The target was topoisomerase II from Gammaproteobacteria, and the sequence used may be just one domain of it. The site lay across two strands, a helix and a short loop. The binder was a 123-residue nanobody, with residues numbered sequentially along each chain and not by an antibody scheme. Every structure and outcome here was computed, and none was measured.

Target sequence: MSNQTLIVDLQISADDYLLHYQGHVKQVSCVSRDGRRVQFPTKILQPFVTRSGIHGVFAIEFDRENRFVSIKRLA

Starting nanobody: QVQLQESGGGLVQAGSSLRLACAATGSSYTLISMGWYRQAPGKQRGMVAIITGEGSIDYADSVKGRFTISRDNAKNTVYLQMNSLKPEDTATYYCHAVYDLPGPGIILELEYWGQGTQVTVSS

In silico complex, binder last:
Amino acid sequence: MSNQTLIVDLQISADDYLLHYQGHVKQVSCVSRDGRRVQFPTKILQPFVTRSGIHGVFAIEFDRENRFVSIKRLA
Amino acid sequence: QVQLQESGGGLVQAGSSLRLACAATGSSYTLISMGWYRQAPGKQRGMVAIITGEGSIDYADSVKGRFTISRDNAKNTVYLQMNSLKPEDTATYYCHAVYDLPGPGIILELEYWGQGTQVTVSS
């Protein structure tokens, strides 16, 4: 059984990420580099937050049932 | 910063009417939906009526034919006209709004709740 990995580019300003700490952000929606729509809760991005927000290229792994498995920063 | 302000709650006798209003301020985000949820003591919060940014409307079965949701886009305000009130409608009524905040290559789905307004219907 193979999981699927989607590559996404994320640019979330510190001000926009603050909405997460205020309890207002439910999900992030974006399009992966291969054109598929990706939706995930903002909490999985917590390890990557900086003073300038969240910026980078990420690999998000999902299982065969489209459940979140892992996230890794690539760049 | 979005703020939702409810008004119009109160104590009324069964068979009476009330009109709730919820004004949204402080947002230029794209509205996905606004509406009303309610929670009675010991119950989970449940949907009452929702209107989408495109104008589609959905009601809980228990209020169909008695409650009417409407929206004034110019004032960013949603109304709930509640007719033929029953003691079972007694609850705290919460305004609820969902917005999209687009960014570079992303959309953040945002959720806001009002503080709630009490509706009490005596028999």

The starting design met the target through its third complementarity-determining loop, CDR3. The backbone of binder Ile107, Glu109 and Glu111 formed hydrogen bonds along target Ser29, Gln27, Lys26 and His24, much as neighbouring strands pair in a sheet. Between them, binder Ile106, Leu108 and Leu110 rested on a largely hydrophobic surface that included target Ile12, Leu19, Val25 and Val28. Binder Pro104 and Tyr112 flanked this stretch. Each new design was built on the best so far, the incumbent, and compared with it.

The first design combined two replacements, leucine 110 to phenylalanine and tyrosine 112 to phenylalanine, and was predicted to bind much more weakly. Binder Leu110 had sat against target Leu19 and Val25, and Tyr112 against target His24. The variant could not be placed on the target with confidence, so its contacts were unknown. Added bulk at 110 or the missing hydroxyl at 112 could have been responsible. The starting design remained the incumbent.

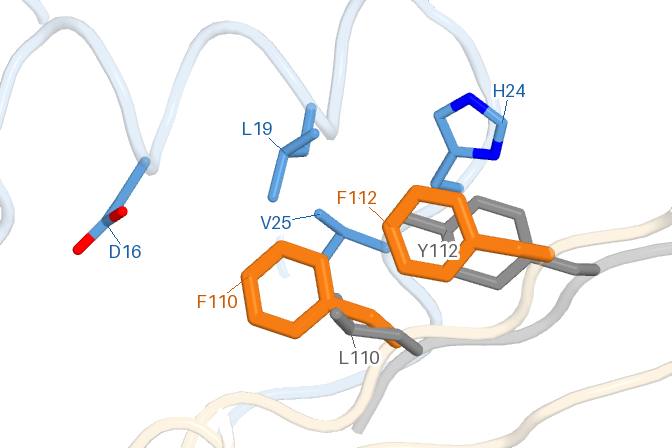
Leucine 110 to phenylalanine and tyrosine 112 to phenylalanine near target Leu19, His24 and Val25, with old side chains in gray, new ones in orange and target residues in blue. The close-ups each come from a single predicted structure, whose polar contacts are dashed; the text goes by what most predictions agree on, which may be fewer bonds.

Leucine 110 to tyrosine, made alone, was expected to give a far weaker binder. Again no reliable complex emerged. The space beside target Leu19 and Val25 may suit a compact aliphatic group better than a broad, rigid ring. The leucine stayed.

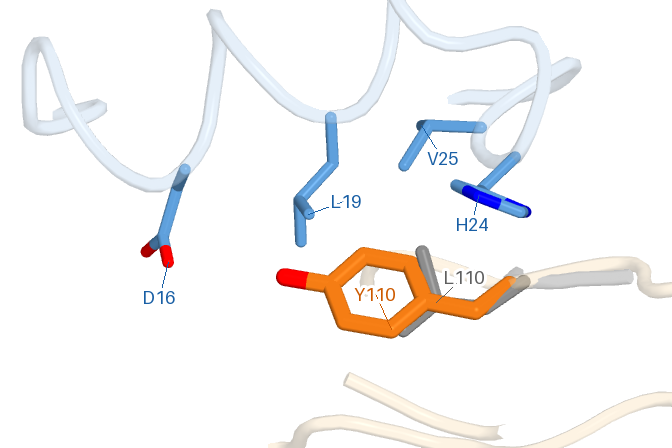
Leucine 110 to tyrosine, shown with target Asp16, Leu19, His24 and Val25.

With isoleucine 106 to valine, the nanobody was predicted to bind more tightly. The isoleucine had touched target Ile12, Val28 and Cys30, whereas the valine in this model touched only Val28, so the contacts did not explain the gain. Valine keeps the branched, strand-favouring shape with one carbon fewer, and may have let the loop settle more easily. This design became the incumbent.

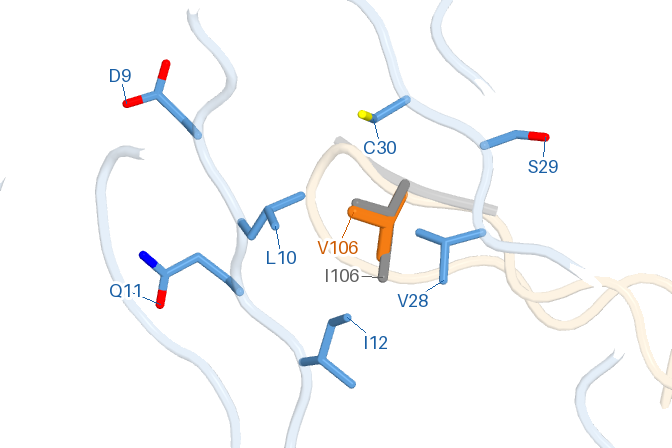
Isoleucine 106 to valine, shown with target Leu10, Ile12, Val28 and Cys30.

The next design carried glycine 105 to leucine and isoleucine 107 to threonine, and was expected to be a stronger binder. The glycine had only grazed target Ser29, Cys30 and Val31, while the leucine lay against Asp9 and Gln11 on the other strand. A leucine can cover the carbon portions of such polar side chains, and it also makes a loop less flexible than glycine does. Binder Thr107 kept the isoleucine's backbone hydrogen bond to target Ser29. The new contacts belonged to 105, but neither replacement was tested alone, and both were carried forward.

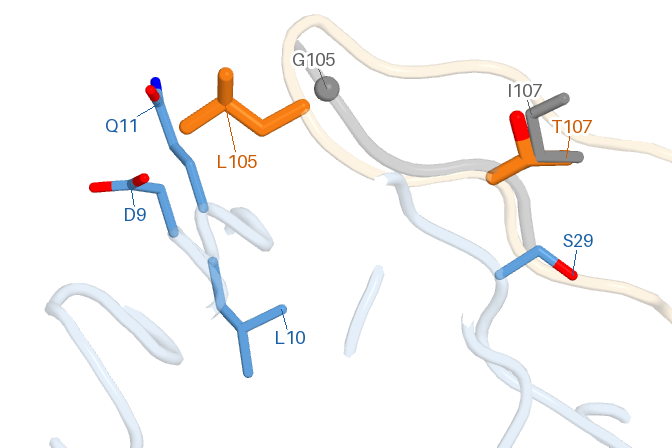
Glycine 105 to leucine and isoleucine 107 to threonine, shown with target Asp9, Gln11 and Ser29.

Threonine 107 to asparagine together with leucine 108 to asparagine was predicted to weaken binding greatly. In the incumbent, binder Thr107 paired with target Ser29, and Leu108 nestled among target Ile12, Asp16, Val25 and Val28. The variant had no dependable bound arrangement. Asparagine is polar and less suited to strands than either original residue, so both pairing and burial may have suffered. Neither replacement was kept.

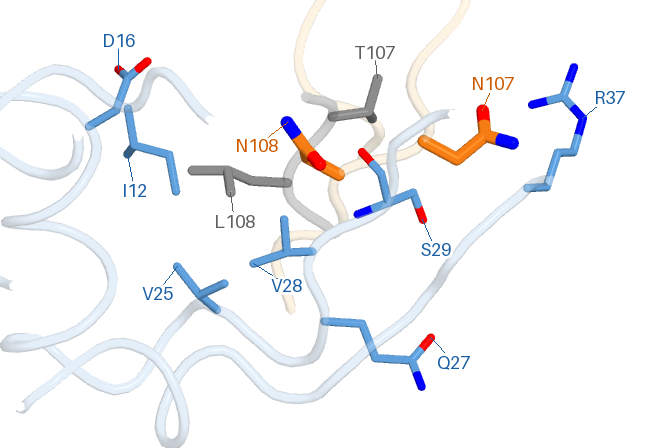
Threonine 107 and leucine 108 to asparagine, laid onto the earlier design's pose near target Ile12, Val25, Val28 and Ser29.

Tyrosine 112 to tryptophan gave a design predicted to bind more tightly. The tyrosine had leaned on target His24, and the tryptophan kept that contact while adding a hydrogen bond to the same residue. Its broader ring system, which carries a hydrogen-bond donor, plausibly made a better partner for the histidine. Nearby, binder Glu111 lost its salt bridge to target Lys26, and Glu109 came to rest against that lysine. The tryptophan design took over as the incumbent.

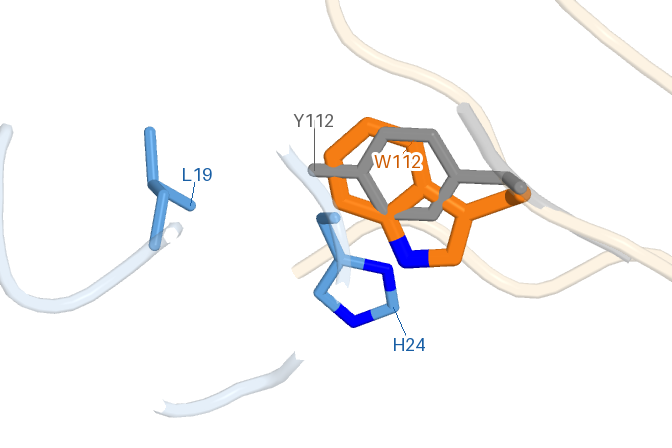
Tyrosine 112 to tryptophan, shown with target Leu19 and His24.

A much weaker binder was expected from leucine 108 to glutamine. The leucine's contacts with target Ile12, Asp16, Val25 and Val28 gave way to a model too uncertain to read. This time position 108 had changed alone, which suggested that a polar amide was a poor occupant of this mostly hydrophobic hollow. The incumbent stood.

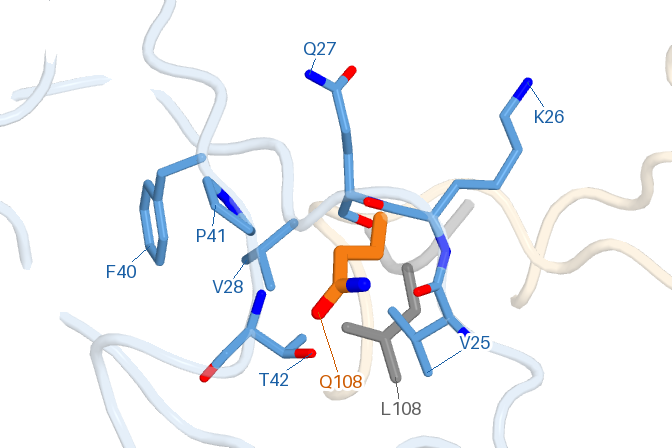
Leucine 108 to glutamine, laid onto the earlier design's pose near target Val25, Lys26, Gln27 and Val28.

After the replacement of glutamate 109 to aspartate, the design was predicted to bind far more weakly. The backbone hydrogen bonds to target Lys26 and Gln27 survived, but the glutamate's side-chain contact and salt bridge with Lys26 did not. Binder Trp112 also lost its hydrogen bond to target His24. Aspartate has the same charge on a side chain one carbon shorter, so reach appeared to matter as well as charge. Glu109 was retained.

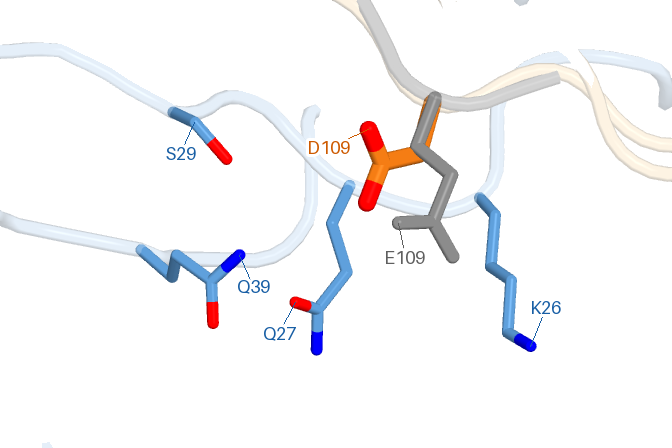
Glutamate 109 to aspartate, shown with target Lys26 and Gln27.

Proline 104 to tryptophan, paired with leucine 108 to tyrosine, was expected to make a much weaker binder. Binder Trp104 touched target Gln11 as the proline had. Tyr108 kept contact with target Ile12, Asp16 and Val28 and gained a hydrogen bond to Asp16, but lost Val25. Elsewhere, the incumbent's contacts from binder Leu101 to target Asp16 and from binder Val106 to target Leu10 disappeared. The larger rings may have displaced the loop, though their effects could not be separated. Both were discarded.

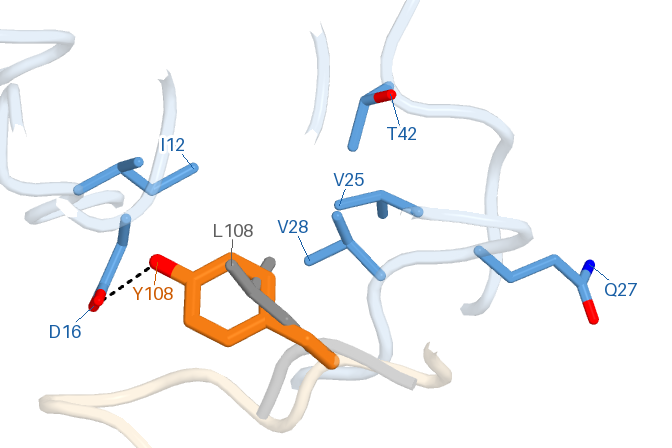
Leucine 108 to tyrosine, shown with target Ile12, Asp16, Val25 and Val28.

Threonine 107 to valine left predicted binding essentially unchanged. Both residues made the same backbone hydrogen bond with target Ser29. They are nearly alike in shape, with a methyl in valine where threonine has a hydroxyl, so the hydroxyl seemed to contribute little. The incumbent kept its threonine.

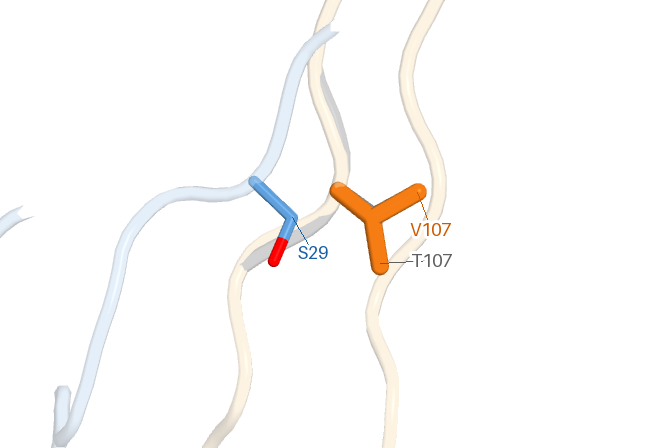
Threonine 107 to valine, shown with target Ser29.

Leucine 110 to tyrosine was then made in the current incumbent, which was predicted to bind much more weakly as a result. As before, the leucine's fit against target Leu19 and Val25 gave way to a complex that could not be modelled reliably. The replacements accumulated elsewhere in CDR3 had apparently not made tyrosine any easier to accommodate, and it was dropped.

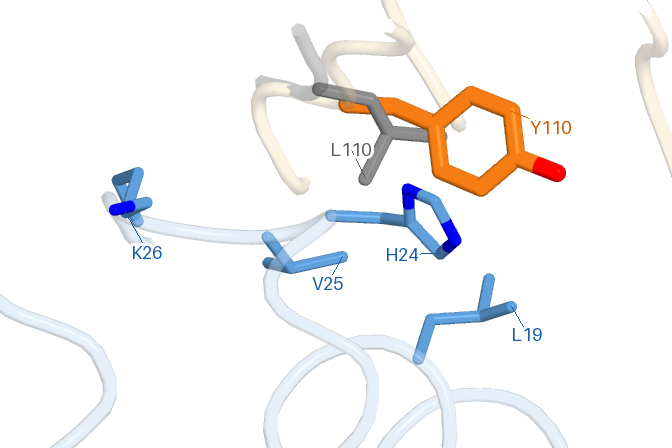
Leucine 110 to tyrosine, shown with target Leu19, His24, Val25 and Lys26.

The design with leucine 105 to isoleucine was expected to be a weaker binder. Both side chains met target Asp9 and Gln11, so the contacts offered no explanation. Isoleucine branches closer to the backbone, which may have constrained this part of the loop less favourably. Leu105 remained.

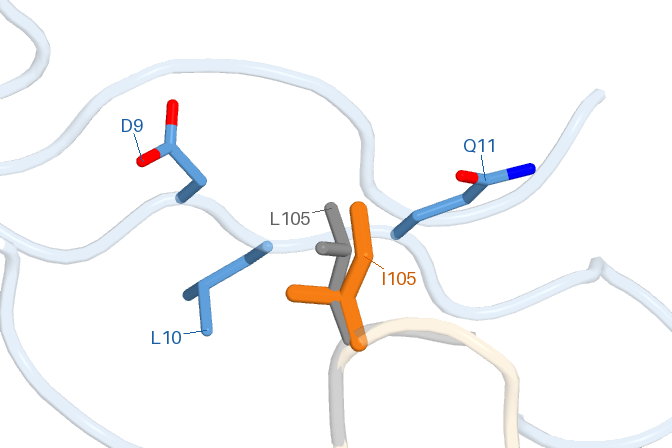
Leucine 105 to isoleucine, shown with target Asp9, Leu10 and Gln11.

Combining glutamate 109 to tyrosine with tryptophan 112 to leucine produced a design predicted to bind far more weakly. No trustworthy placement was found. The pair removed both the charge that met target Lys26 and the ring that had covered and hydrogen-bonded to target His24, and either loss could have mattered. The incumbent was unchanged.

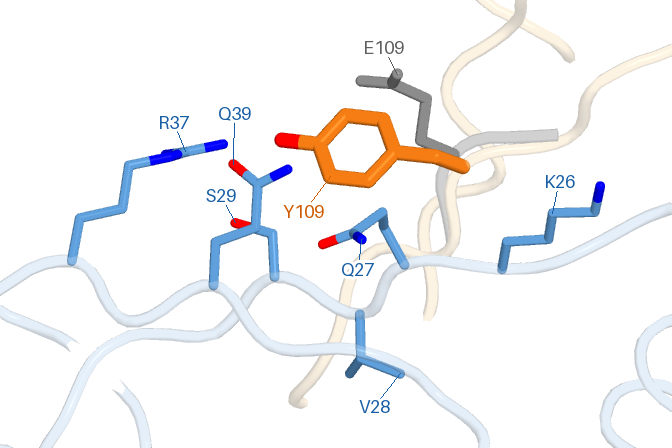
Glutamate 109 to tyrosine, shown with target Lys26, Gln27 and Val28.

Weaker binding was predicted for leucine 108 to isoleucine. The isoleucine held on to target Val25 but no longer reached Ile12, Asp16 or Val28. Because the two residues have the same size and similar hydrophobicity, the hollow seemed to select for shape too, with leucine's more distant branch filling it better. The replacement was not adopted.

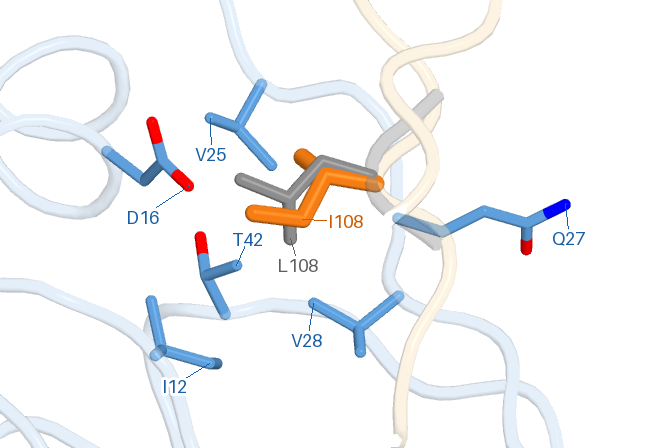
Leucine 108 to isoleucine, shown with target Ile12, Asp16, Val25 and Val28.

Leucine 110 to serine was expected to yield a much weaker binder. The small polar side chain lost target Leu19 and merely brushed His24 and Val25. Binder Glu109 and Glu111 also stopped resting against target Lys26, and the Glu109 salt bridge was gone. This suggested that the leucine both filled its own space and steadied its neighbours. It stayed in place.

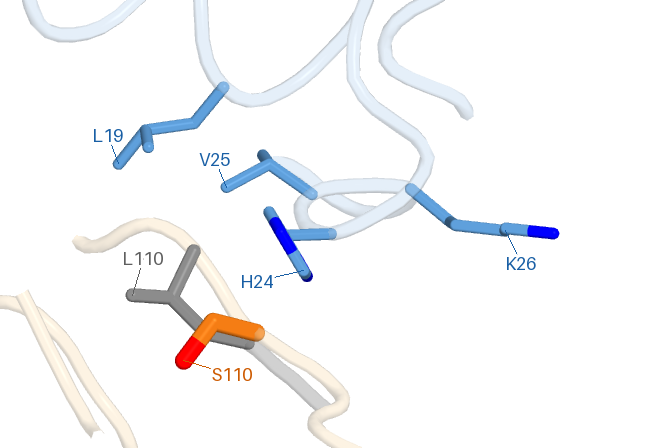
Leucine 110 to serine, shown with target Leu19, His24, Val25 and Lys26.

With leucine 110 to proline, binding was predicted to be far weaker. The proline still touched target Leu19 and Val25 and added His24, but binder Glu109 lost its backbone hydrogen bond, side-chain contact and salt bridge with target Lys26. Proline's ring restricts the backbone, and it probably distorted the strand pairing next door. The incumbent again kept Leu110.

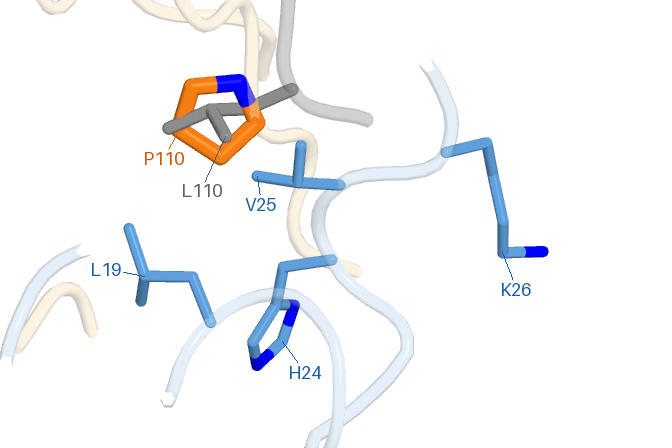
Leucine 110 to proline, shown with target Leu19, His24, Val25 and Lys26.

The best design overall was the one completed by tyrosine 112 to tryptophan, which also carried glycine 105 to leucine, isoleucine 106 to valine and isoleucine 107 to threonine. It was predicted to bind much more tightly than the starting nanobody, although its modelled interface was only moderately confident. In that model, binder Val106 touched target Leu10, Ile12, Val28 and Cys30, and the framework residue Gln1 formed a hydrogen bond to target His24.

Final nanobody: QVQLQESGGGLVQAGSSLRLACAATGSSYTLISMGWYRQAPGKQRGMVAIITGEGSIDYADSVKGRFTISRDNAKNTVYLQMNSLKPEDTATYYCHAVYDLPGPLVTLELEWWGQGTQVTVSS

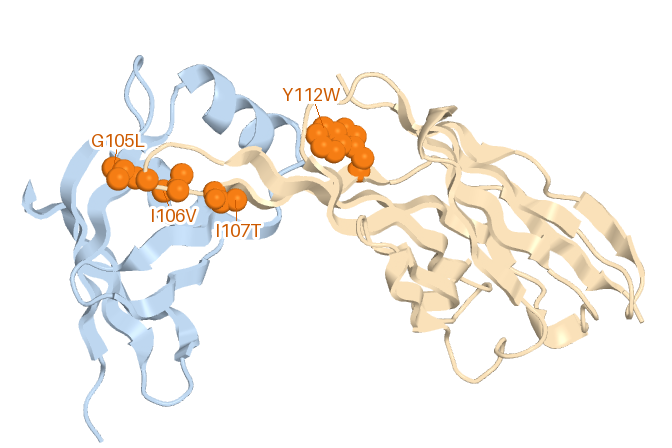
The whole final complex, with the target in pale blue, the binder in pale orange and the side chains that differ from the start as orange spheres.

For this target, the predictions favoured an extended CDR3 whose backbone paired with the target between His24 and Ser29, anchored by leucines at binder positions 108 and 110. Around these they favoured leucine at 105 against target Asp9 and Gln11, a compact valine at 106, glutamate at 109 to reach target Lys26, and tryptophan at 112 against target His24. Position 107 worked through its backbone and accepted threonine or valine about equally. The predictions argued against polar or aromatic side chains at either leucine anchor, proline at 110, a shorter acid at 109, and isoleucine in place of leucine at 105 or 108.